User: The target is a DUF2642 domain-containing protein from Paenibacillaceae.

Target sequence: MKTMRSYINQYVELSVSGRKDCVRGLFIDIGSDIMVLHDGERFLYLPLLHLQQMSLSVKQEAGVEFSGISWEPSQDLSYRKVLMNAKGMFTELYITGNQSIHGYVTSIMNDFFVFQSPVFHSVLIAMRHLKYLIPYSPNATPYAMNPTSFPVSTPTMALARTIDQQLKKLEGEFVVLNLGENPGKIGLLKTADTPIIEVITSGGASMFMHIDHVKTVHRP

Starting minibinder: REIPIFVRHALFLMRRNPDSPDGFEQLFDLVKAFIEFDEDDDDLKELLSLAKSSKTAREFLERLDR

Backbone model:
Amino acid sequence: MKTMRSYINQYVELSVSGRKDCVRGLFIDIGSDIMVLHDGERFLYLPLLHLQQMSLSVKQEAGVEFSGISWEPSQDLSYRKVLMNAKGMFTELYITGNQSIHGYVTSIMNDFFVFQSPVFHSVLIAMRHLKYLIPYSPNATPYAMNPTSFPVSTPTMALARTIDQQLKKLEGEFVVLNLGENPGKIGLLKTADTPIIEVITSGGASMFMHIDHVKTVHRP
Amino acid sequence: REIPIFVRHALFLMRRNPDSPDGFEQLFDLVKAFIEFDEDDDDLKELLSLAKSSKTAREFLERLDR
């Protein structure tokens, strides 16, 4: 019986939803809801939710034989476990818009986590919208910043267990959704009732969106 | 036995090509970084000790696999 696990140690190409470019690399590992590639320079941790397809890459190189006894199945590898392990590291996250954000994970809730960014400050990130995570080398920092210059994580708000409840707590606050990708995503969060939220934009007009399309939330 | 996931995957790469440049040093630096984050991790301290006492990645891997 062939499974995706049988392709470990082979070069693969992935189509990931929302991207036109293939993601290519050596297939390192797969868990219950996440897979791992290495692209020759960095590890990529990709939640399986966004995997459109995988196939063998035409680019292959000879590998060395492994001691099969040394490599147990990754029965404890999961997206949540990766996030928990990431709390000790700088990481790069790709969510949307062909841009990454850089910083570190501080809190992990039921369906969202908090990420500290020198650009966006404390960002709430819906777990379902992360396309992949890239750990930094211990010798490198985002933007070549001194590690002591990064914002120290302190709770800036009481955290609910789910993002819909967290958005409800932010009613009446000025927010930036989805990294401010357009002017409709910036403004006063007037209502956060499920399934539709309402933001009052700069011109005083309402913008409505389905809560499932909220990828990130931060305050200026 | 419960080493961080990132260390496990770095080990996978090193086993695949133990003679690659910088692979052993990168593993060493990664383990050290996690010890600084969680100073009570005895498994990581044992791993670091084994790495420090090994001259090559091949020697380290042979001793780790015993």

Advisor: All structures here are predicted, and every verdict on binding is computed from them, not measured.

User: Rate this candidate against the starting binder, our incumbent: histidine in place of Leu13, valine in place of Arg16, tyrosine in place of Phe37 and glutamine in place of Asp65.

Advisor: Harmful, most likely. His13 gains a hydrogen bond to the target's His38, but Val16 cannot reproduce arginine's hydrogen bond to target Asn9 or its salt bridge with Glu61. Tyr37 leaves the target's Lys87 and Gly88, and Gln65 drops the hydrogen bond to its Ser70. Any of these losses could contribute.

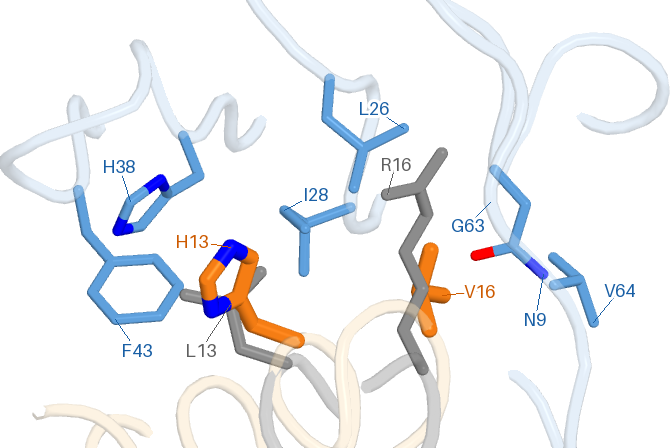
Valine replacing Arg16 and histidine replacing Leu13 near target Asn9, Leu26 and His38, with old side chains gray, new ones orange and target residues blue. Here and below, any dashes link polar atoms that lie close in one sampled model; the description keeps to bonds found in a majority of the models.

User: What happens to binding with methionine in place of Pro4, glutamate in place of Arg8, methionine in place of Arg16 and asparagine in place of Leu30?

Advisor: Predicted binding strength falls sharply, and the binder adopts a different pose. Reversing the charge at position 8 removes a salt bridge with the target's Asp76. Met16 now lies against target Met84 and Asn85, while Asn30 moves from Pro138 to Trp71 and Glu72. No single replacement can be blamed.

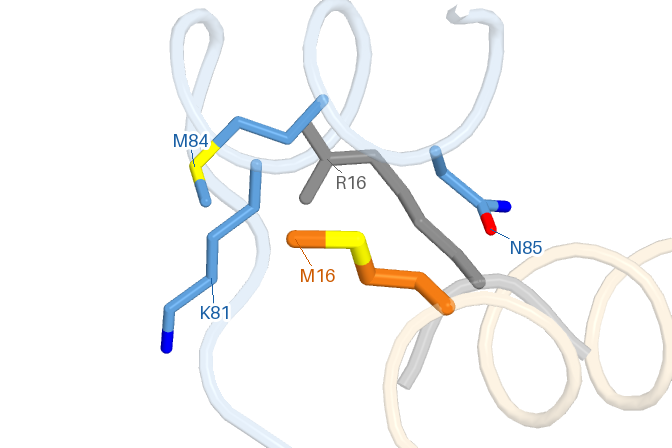
Methionine replacing Arg16 near target Lys81, Met84 and Asn85, with the old binder laid onto the new pose.

User: Does binding improve with aspartate in place of Leu13, serine in place of Arg16, serine in place of Asn17 and methionine in place of Phe34?

Advisor: No, it is predicted to be far worse, with no reliable placement of the binder. Leu13 normally rests against the target's His38 and Phe43, and Phe34 against its Met89. A charge on that aromatic patch and the loss of arginine's reach are both plausible causes.

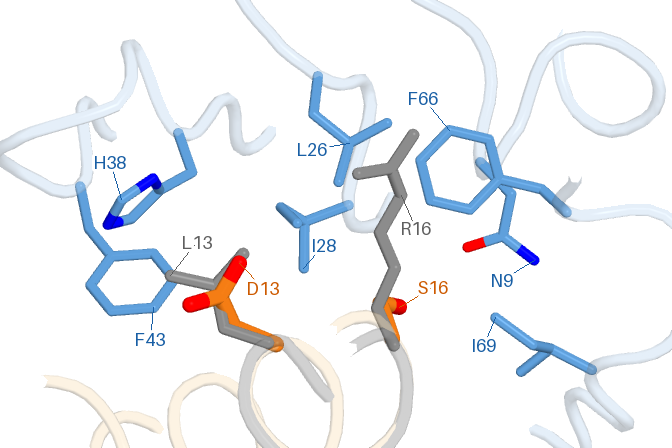
Serine replacing Arg16 and aspartate replacing Leu13, with target Asn9, Leu26, His38 and Phe43.

User: Is arginine in place of Leu11 an upgrade or a downgrade?

Advisor: A predicted downgrade. Leucine only grazes the target's Trp71, and arginine finds no lasting partner. So small a change in contacts does not explain the decline.

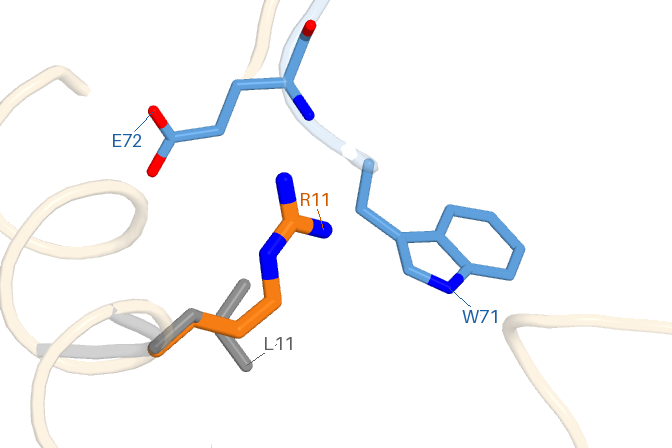
Arginine replacing Leu11 near target Trp71 and Glu72.

User: How would you rate isoleucine in place of Leu11?

Advisor: Neutral, most likely, so the incumbent stays. Isoleucine sits more firmly against the target's Trp71, which the binder's Arg8 now also touches. Keeping a hydrophobic side chain here seems acceptable, but the closer contact brings no clear gain.

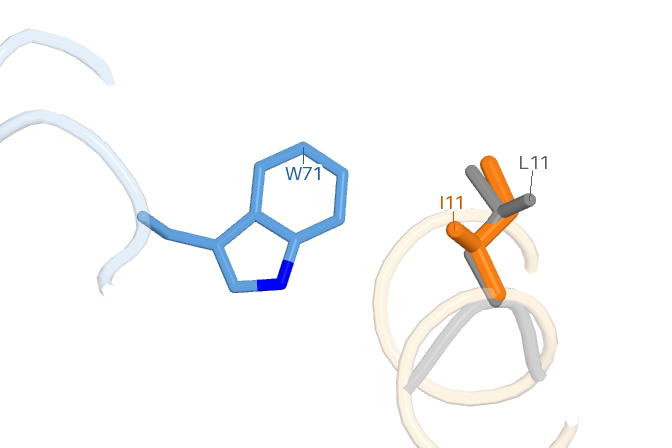
Isoleucine replacing Leu11 beside target Trp71.

User: Identify the impact of tyrosine in place of Arg16.

Advisor: Modelled binding strength decreases. Tyrosine still touches the target's Asn9 and Leu26, but the hydrogen bond to Asn9 and the salt bridge with Glu61 disappear. The binder's Phe12 also loses target Phe66 and Trp71. This site at the end of the first helix probably benefits from arginine's long, charged, hydrogen-bonding side chain.

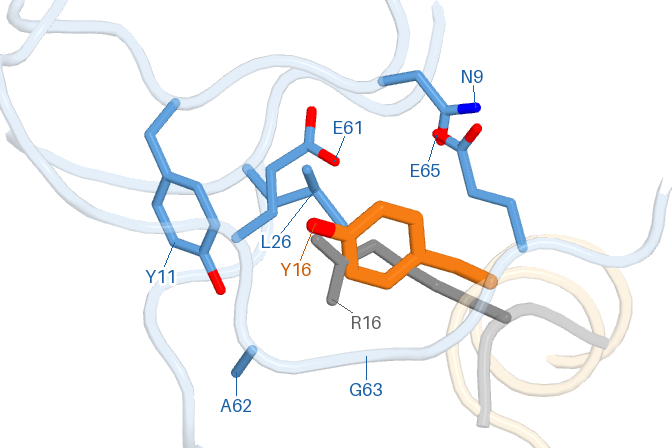
Tyrosine replacing Arg16 near target Asn9, Leu26 and Glu61.

User: Does leucine in place of His9 improve binding?

Advisor: No, the prediction is much worse and yields no trustworthy pose. His9 nestles among the target's Ile28, Val36, Phe43 and Leu77 while hydrogen-bonding to its Asp29 and Tyr45. Leucine offers hydrophobic bulk but no side-chain hydrogen bonds, so it would probably leave those polar groups unsatisfied.

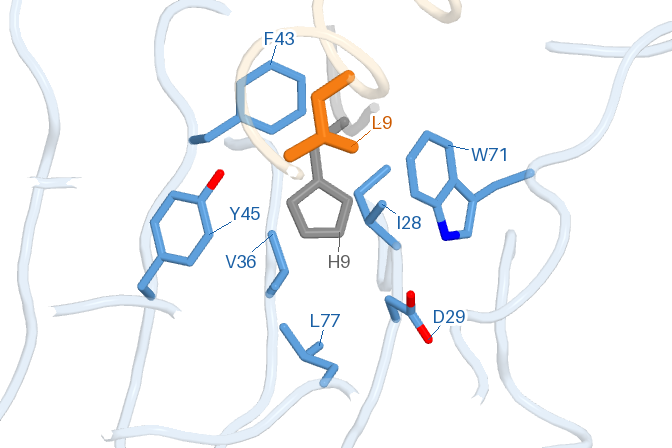
Leucine replacing His9, with target Ile28, Asp29, Phe43 and Tyr45.

User: Upgrade or downgrade: alanine in place of Pro4, tyrosine in place of Phe12, asparagine in place of Leu13 and glutamate in place of Leu30?

Advisor: A large predicted downgrade, with the binder's placement left uncertain. In the incumbent, Phe12 lies against target residues including Ile8, Ile28 and Trp71, Leu13 against His38 and Phe43, and Leu30 against Pro138. Adding polarity at all these largely nonpolar contacts together may be too costly.

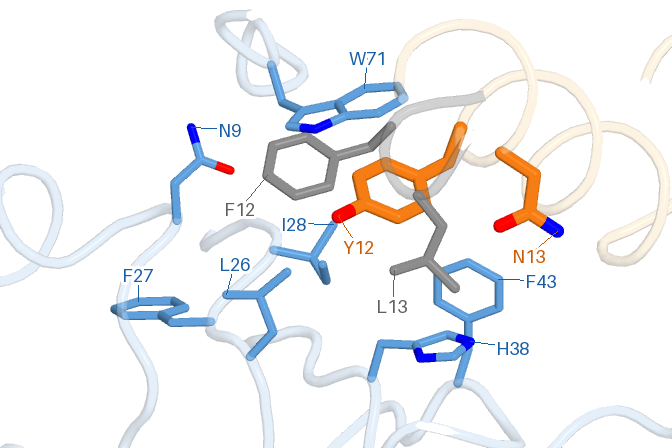
Tyrosine replacing Phe12 and asparagine replacing Leu13, with target Ile28, His38, Phe43 and Trp71.

User: Rate valine in place of Ile5.

Advisor: Beneficial, most likely, and this candidate becomes the incumbent. Valine keeps isoleucine's contacts with the target's Leu77, Lys81, Val82 and Asn85, including the backbone hydrogen bond to Asn85. The binder's Glu2 and Pro4 now settle against target Gln75 and Asn85, respectively. Perhaps the smaller side chain lets the start of the helix sit closer.

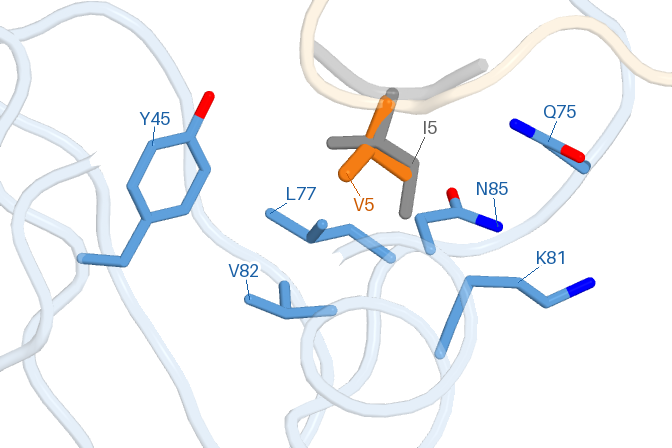
Valine replacing Ile5 beside target Leu77, Lys81, Val82 and Asn85.

User: What is the impact of proline in place of His9?

Advisor: Binding is expected to weaken. Proline still meets the target's Ile28, Val36 and Phe43, but loses the hydrogen bonds to its Asp29 and Tyr45, and may also strain the helix. As with leucine, nonpolar contact alone appears insufficient here.

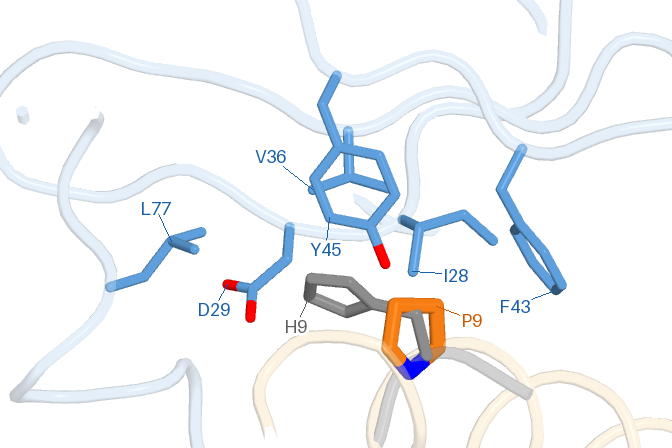
Proline replacing His9 among target Ile28, Asp29, Val36, Phe43 and Tyr45.

User: Does binding improve with isoleucine in place of Arg1, leucine in place of Pro4, serine in place of Ala10 and methionine in place of Phe12?

Advisor: No, it worsens in the prediction. Contacts at binder positions 1, 4 and 10 hardly change. Met12 keeps the target's Ile28 and reaches its Asp29, but gives up Ile8, Asn9 and Phe66. That is the most visible loss, though this candidate does not isolate it.

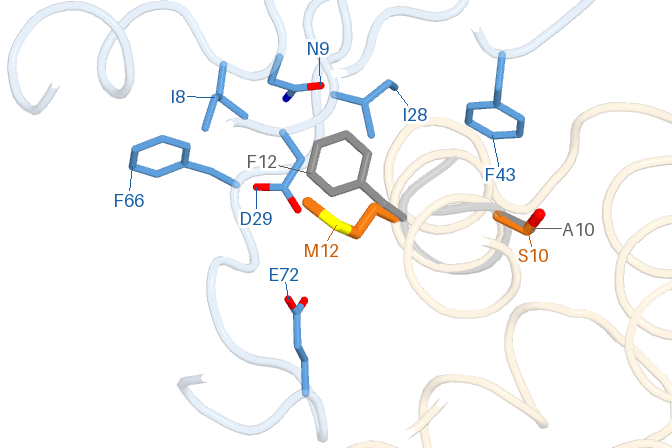
Methionine replacing Phe12 and serine replacing Ala10 near target Ile8, Asn9, Ile28 and Phe43.

User: Is asparagine in place of Phe6 an upgrade or a downgrade?

Advisor: A steep downgrade, as modelled. The phenylalanine ring fills a mostly hydrophobic site formed by the target's Tyr45, Val82, Asn85, Ala86, Met89 and Pro135. Small, polar asparagine merely brushes Tyr45, Asn85 and Met89, suggesting that the ring is a principal anchor.

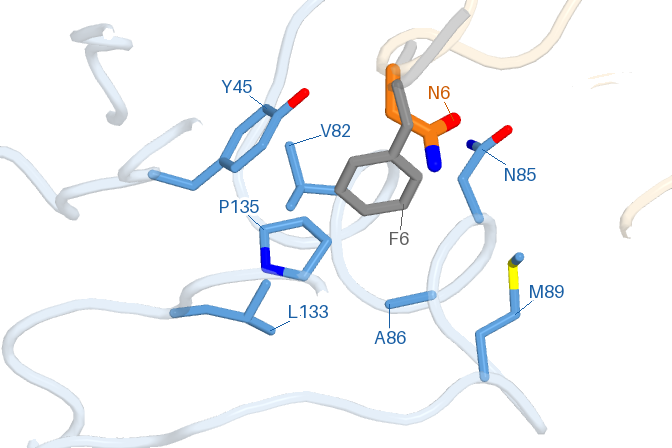
Asparagine replacing Phe6 among target Tyr45, Val82, Ala86, Met89 and Pro135.

User: Rate leucine in place of Arg8, threonine in place of Phe12, leucine in place of Arg15 and tyrosine in place of Leu64.

Advisor: Probably harmful, and the pose shifts. Leu8 loses arginine's salt bridge, which in this incumbent is with the target's Asp29. Thr12 gives up target Ile8, Asn9 and Phe66. Leu8, Thr12 and Leu15 all gather at the target's Trp71 while Tyr64 leaves it, and this rearranged packing apparently fails to compensate.

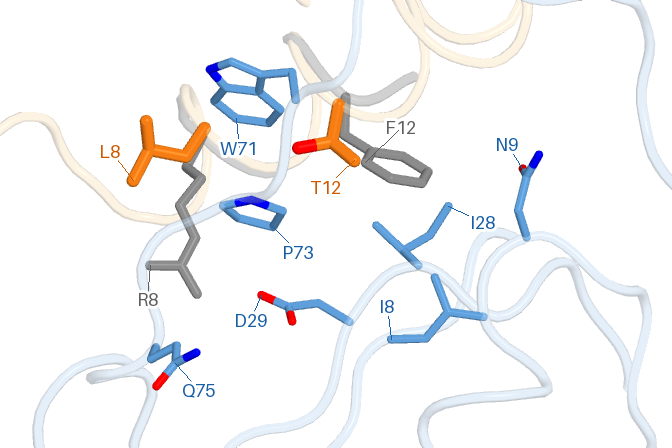
Threonine replacing Phe12 and leucine replacing Arg8 near target Ile28, Asp29, Trp71 and Pro73.

User: Identify the impact of tyrosine in place of Ala10, isoleucine in place of Leu13, lysine in place of Ala33 and lysine in place of Phe37.

Advisor: Predicted binding strength increases, making this the incumbent. Tyr10 rests on the target's Phe43, which alanine scarcely reached, and Ile13 adds Ile28 to its contacts with His38 and Phe43. On the binder's second helix, Lys33 lies along target Met89 and Pro138, while Lys37 hydrogen-bonds to the backbone of Met84, Asn85 and Lys87. Lysine plausibly suits this spot because a helix's end exposes carbonyl oxygens. The credit belongs to the replacements as a group.

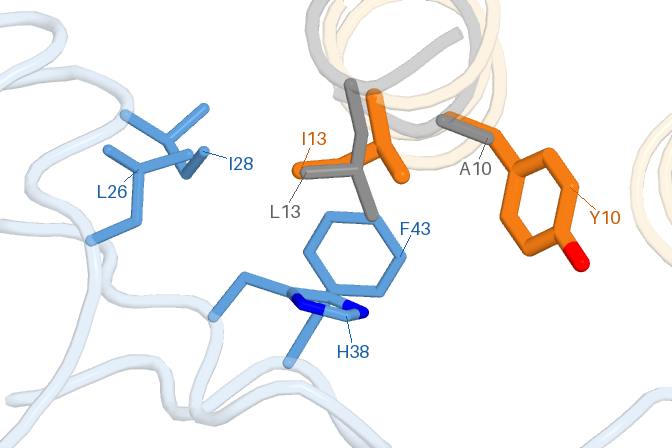
Isoleucine replacing Leu13 and tyrosine replacing Ala10 beside target Ile28, His38 and Phe43.

User: Does arginine in place of Phe12 improve binding?

Advisor: No, it is predicted to be roughly neutral and is not kept. Arginine loses the target's Ile8 and Asn9 but retains Ile28 and Trp71. It adds a salt bridge with target Asp29 and hydrogen bonds to the backbone of Ile28 and Glu72, so polar bonding seems to offset the lost packing.

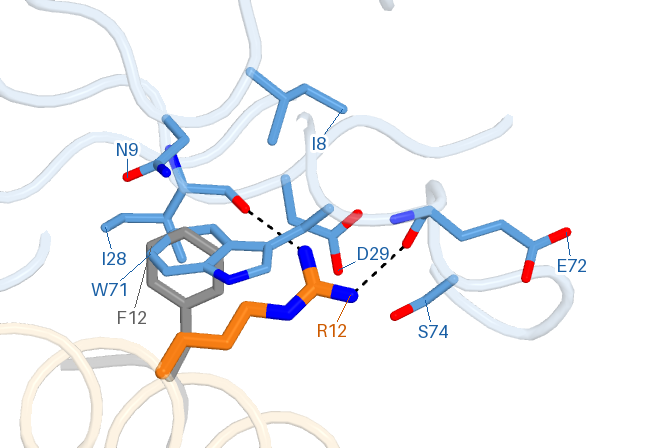
Arginine replacing Phe12 near target Ile28, Asp29, Trp71 and Glu72.

User: Is alanine in place of the binder's Asp29 an upgrade or a downgrade?

Advisor: Neither; the prediction is a sideways move, so aspartate stays. Alanine still touches the target's Pro138 but loses the hydrogen bond to Asn139. That bond probably contributes little, perhaps because water can substitute for it.

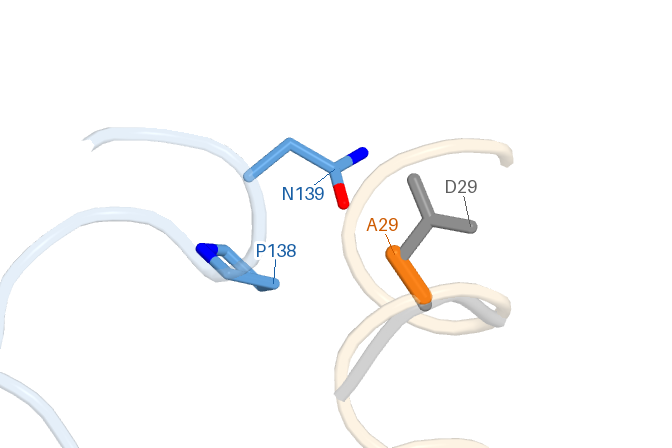
Alanine replacing the binder's Asp29 beside target Pro138 and Asn139.

User: Rate threonine in place of Ile13.

Advisor: Most likely neutral, leaving the incumbent unchanged. Threonine loses the target's Ile28 but keeps His38 and Phe43. It shares isoleucine's branched shape, which may be enough despite its polar hydroxyl.

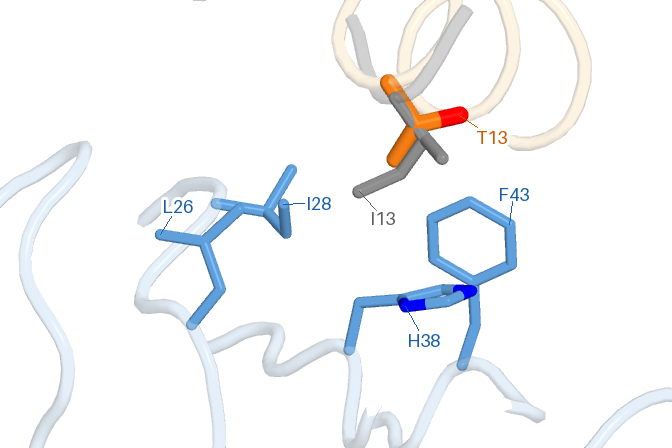
Threonine replacing Ile13 near target Ile28, His38 and Phe43.

User: Which design is best overall, and what does this target want from a binder?

Advisor: The best carries Val5, Tyr10, Ile13, Lys33 and Lys37. It is predicted to bind better than the starting design, with a confidently modelled interface.

Final sequence: REIPVFVRHYLFIMRRNPDSPDGFEQLFDLVKKFIEKDEDDDDLKELLSLAKSSKTAREFLERLDR

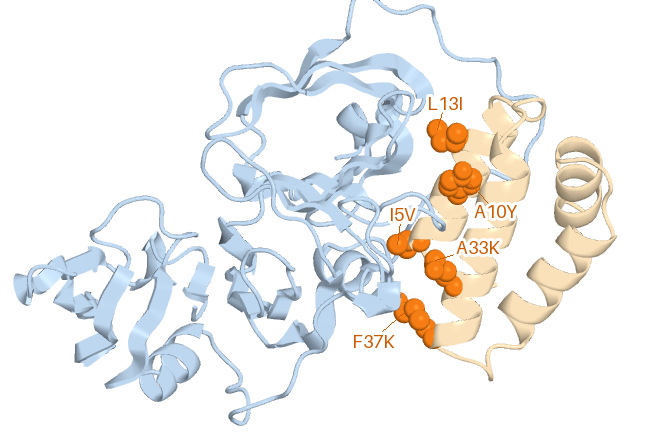
The whole final complex, target pale blue and binder pale orange, with side chains that differ from the start as orange spheres.

The predictions favor an interface carried by the binder's first helix. Position 6 wants a large hydrophobic ring against the target's Tyr45, Val82 and Pro135. Position 9 wants histidine, which combines packing with hydrogen bonds to target Asp29 and Tyr45. Arginine at 16 is preferred to tyrosine near target Asn9, and compact valine at 5 to isoleucine.

As a set, the predictions also favor Tyr10 and Ile13 over the target's Phe43, with Lys33 along its Met89 and Pro138 and Lys37 reaching the backbone around its Asn85. There is latitude elsewhere: binder position 12 accepts phenylalanine or arginine, 13 isoleucine or threonine, 11 leucine or isoleucine, and 29 aspartate or alanine.

They argue against a small polar residue at 6, a side chain unable to hydrogen-bond at 9, and arginine at 11. Removing Arg8 or making several hydrophobic contacts polar at once also looks risky, though that evidence comes only from combined replacements.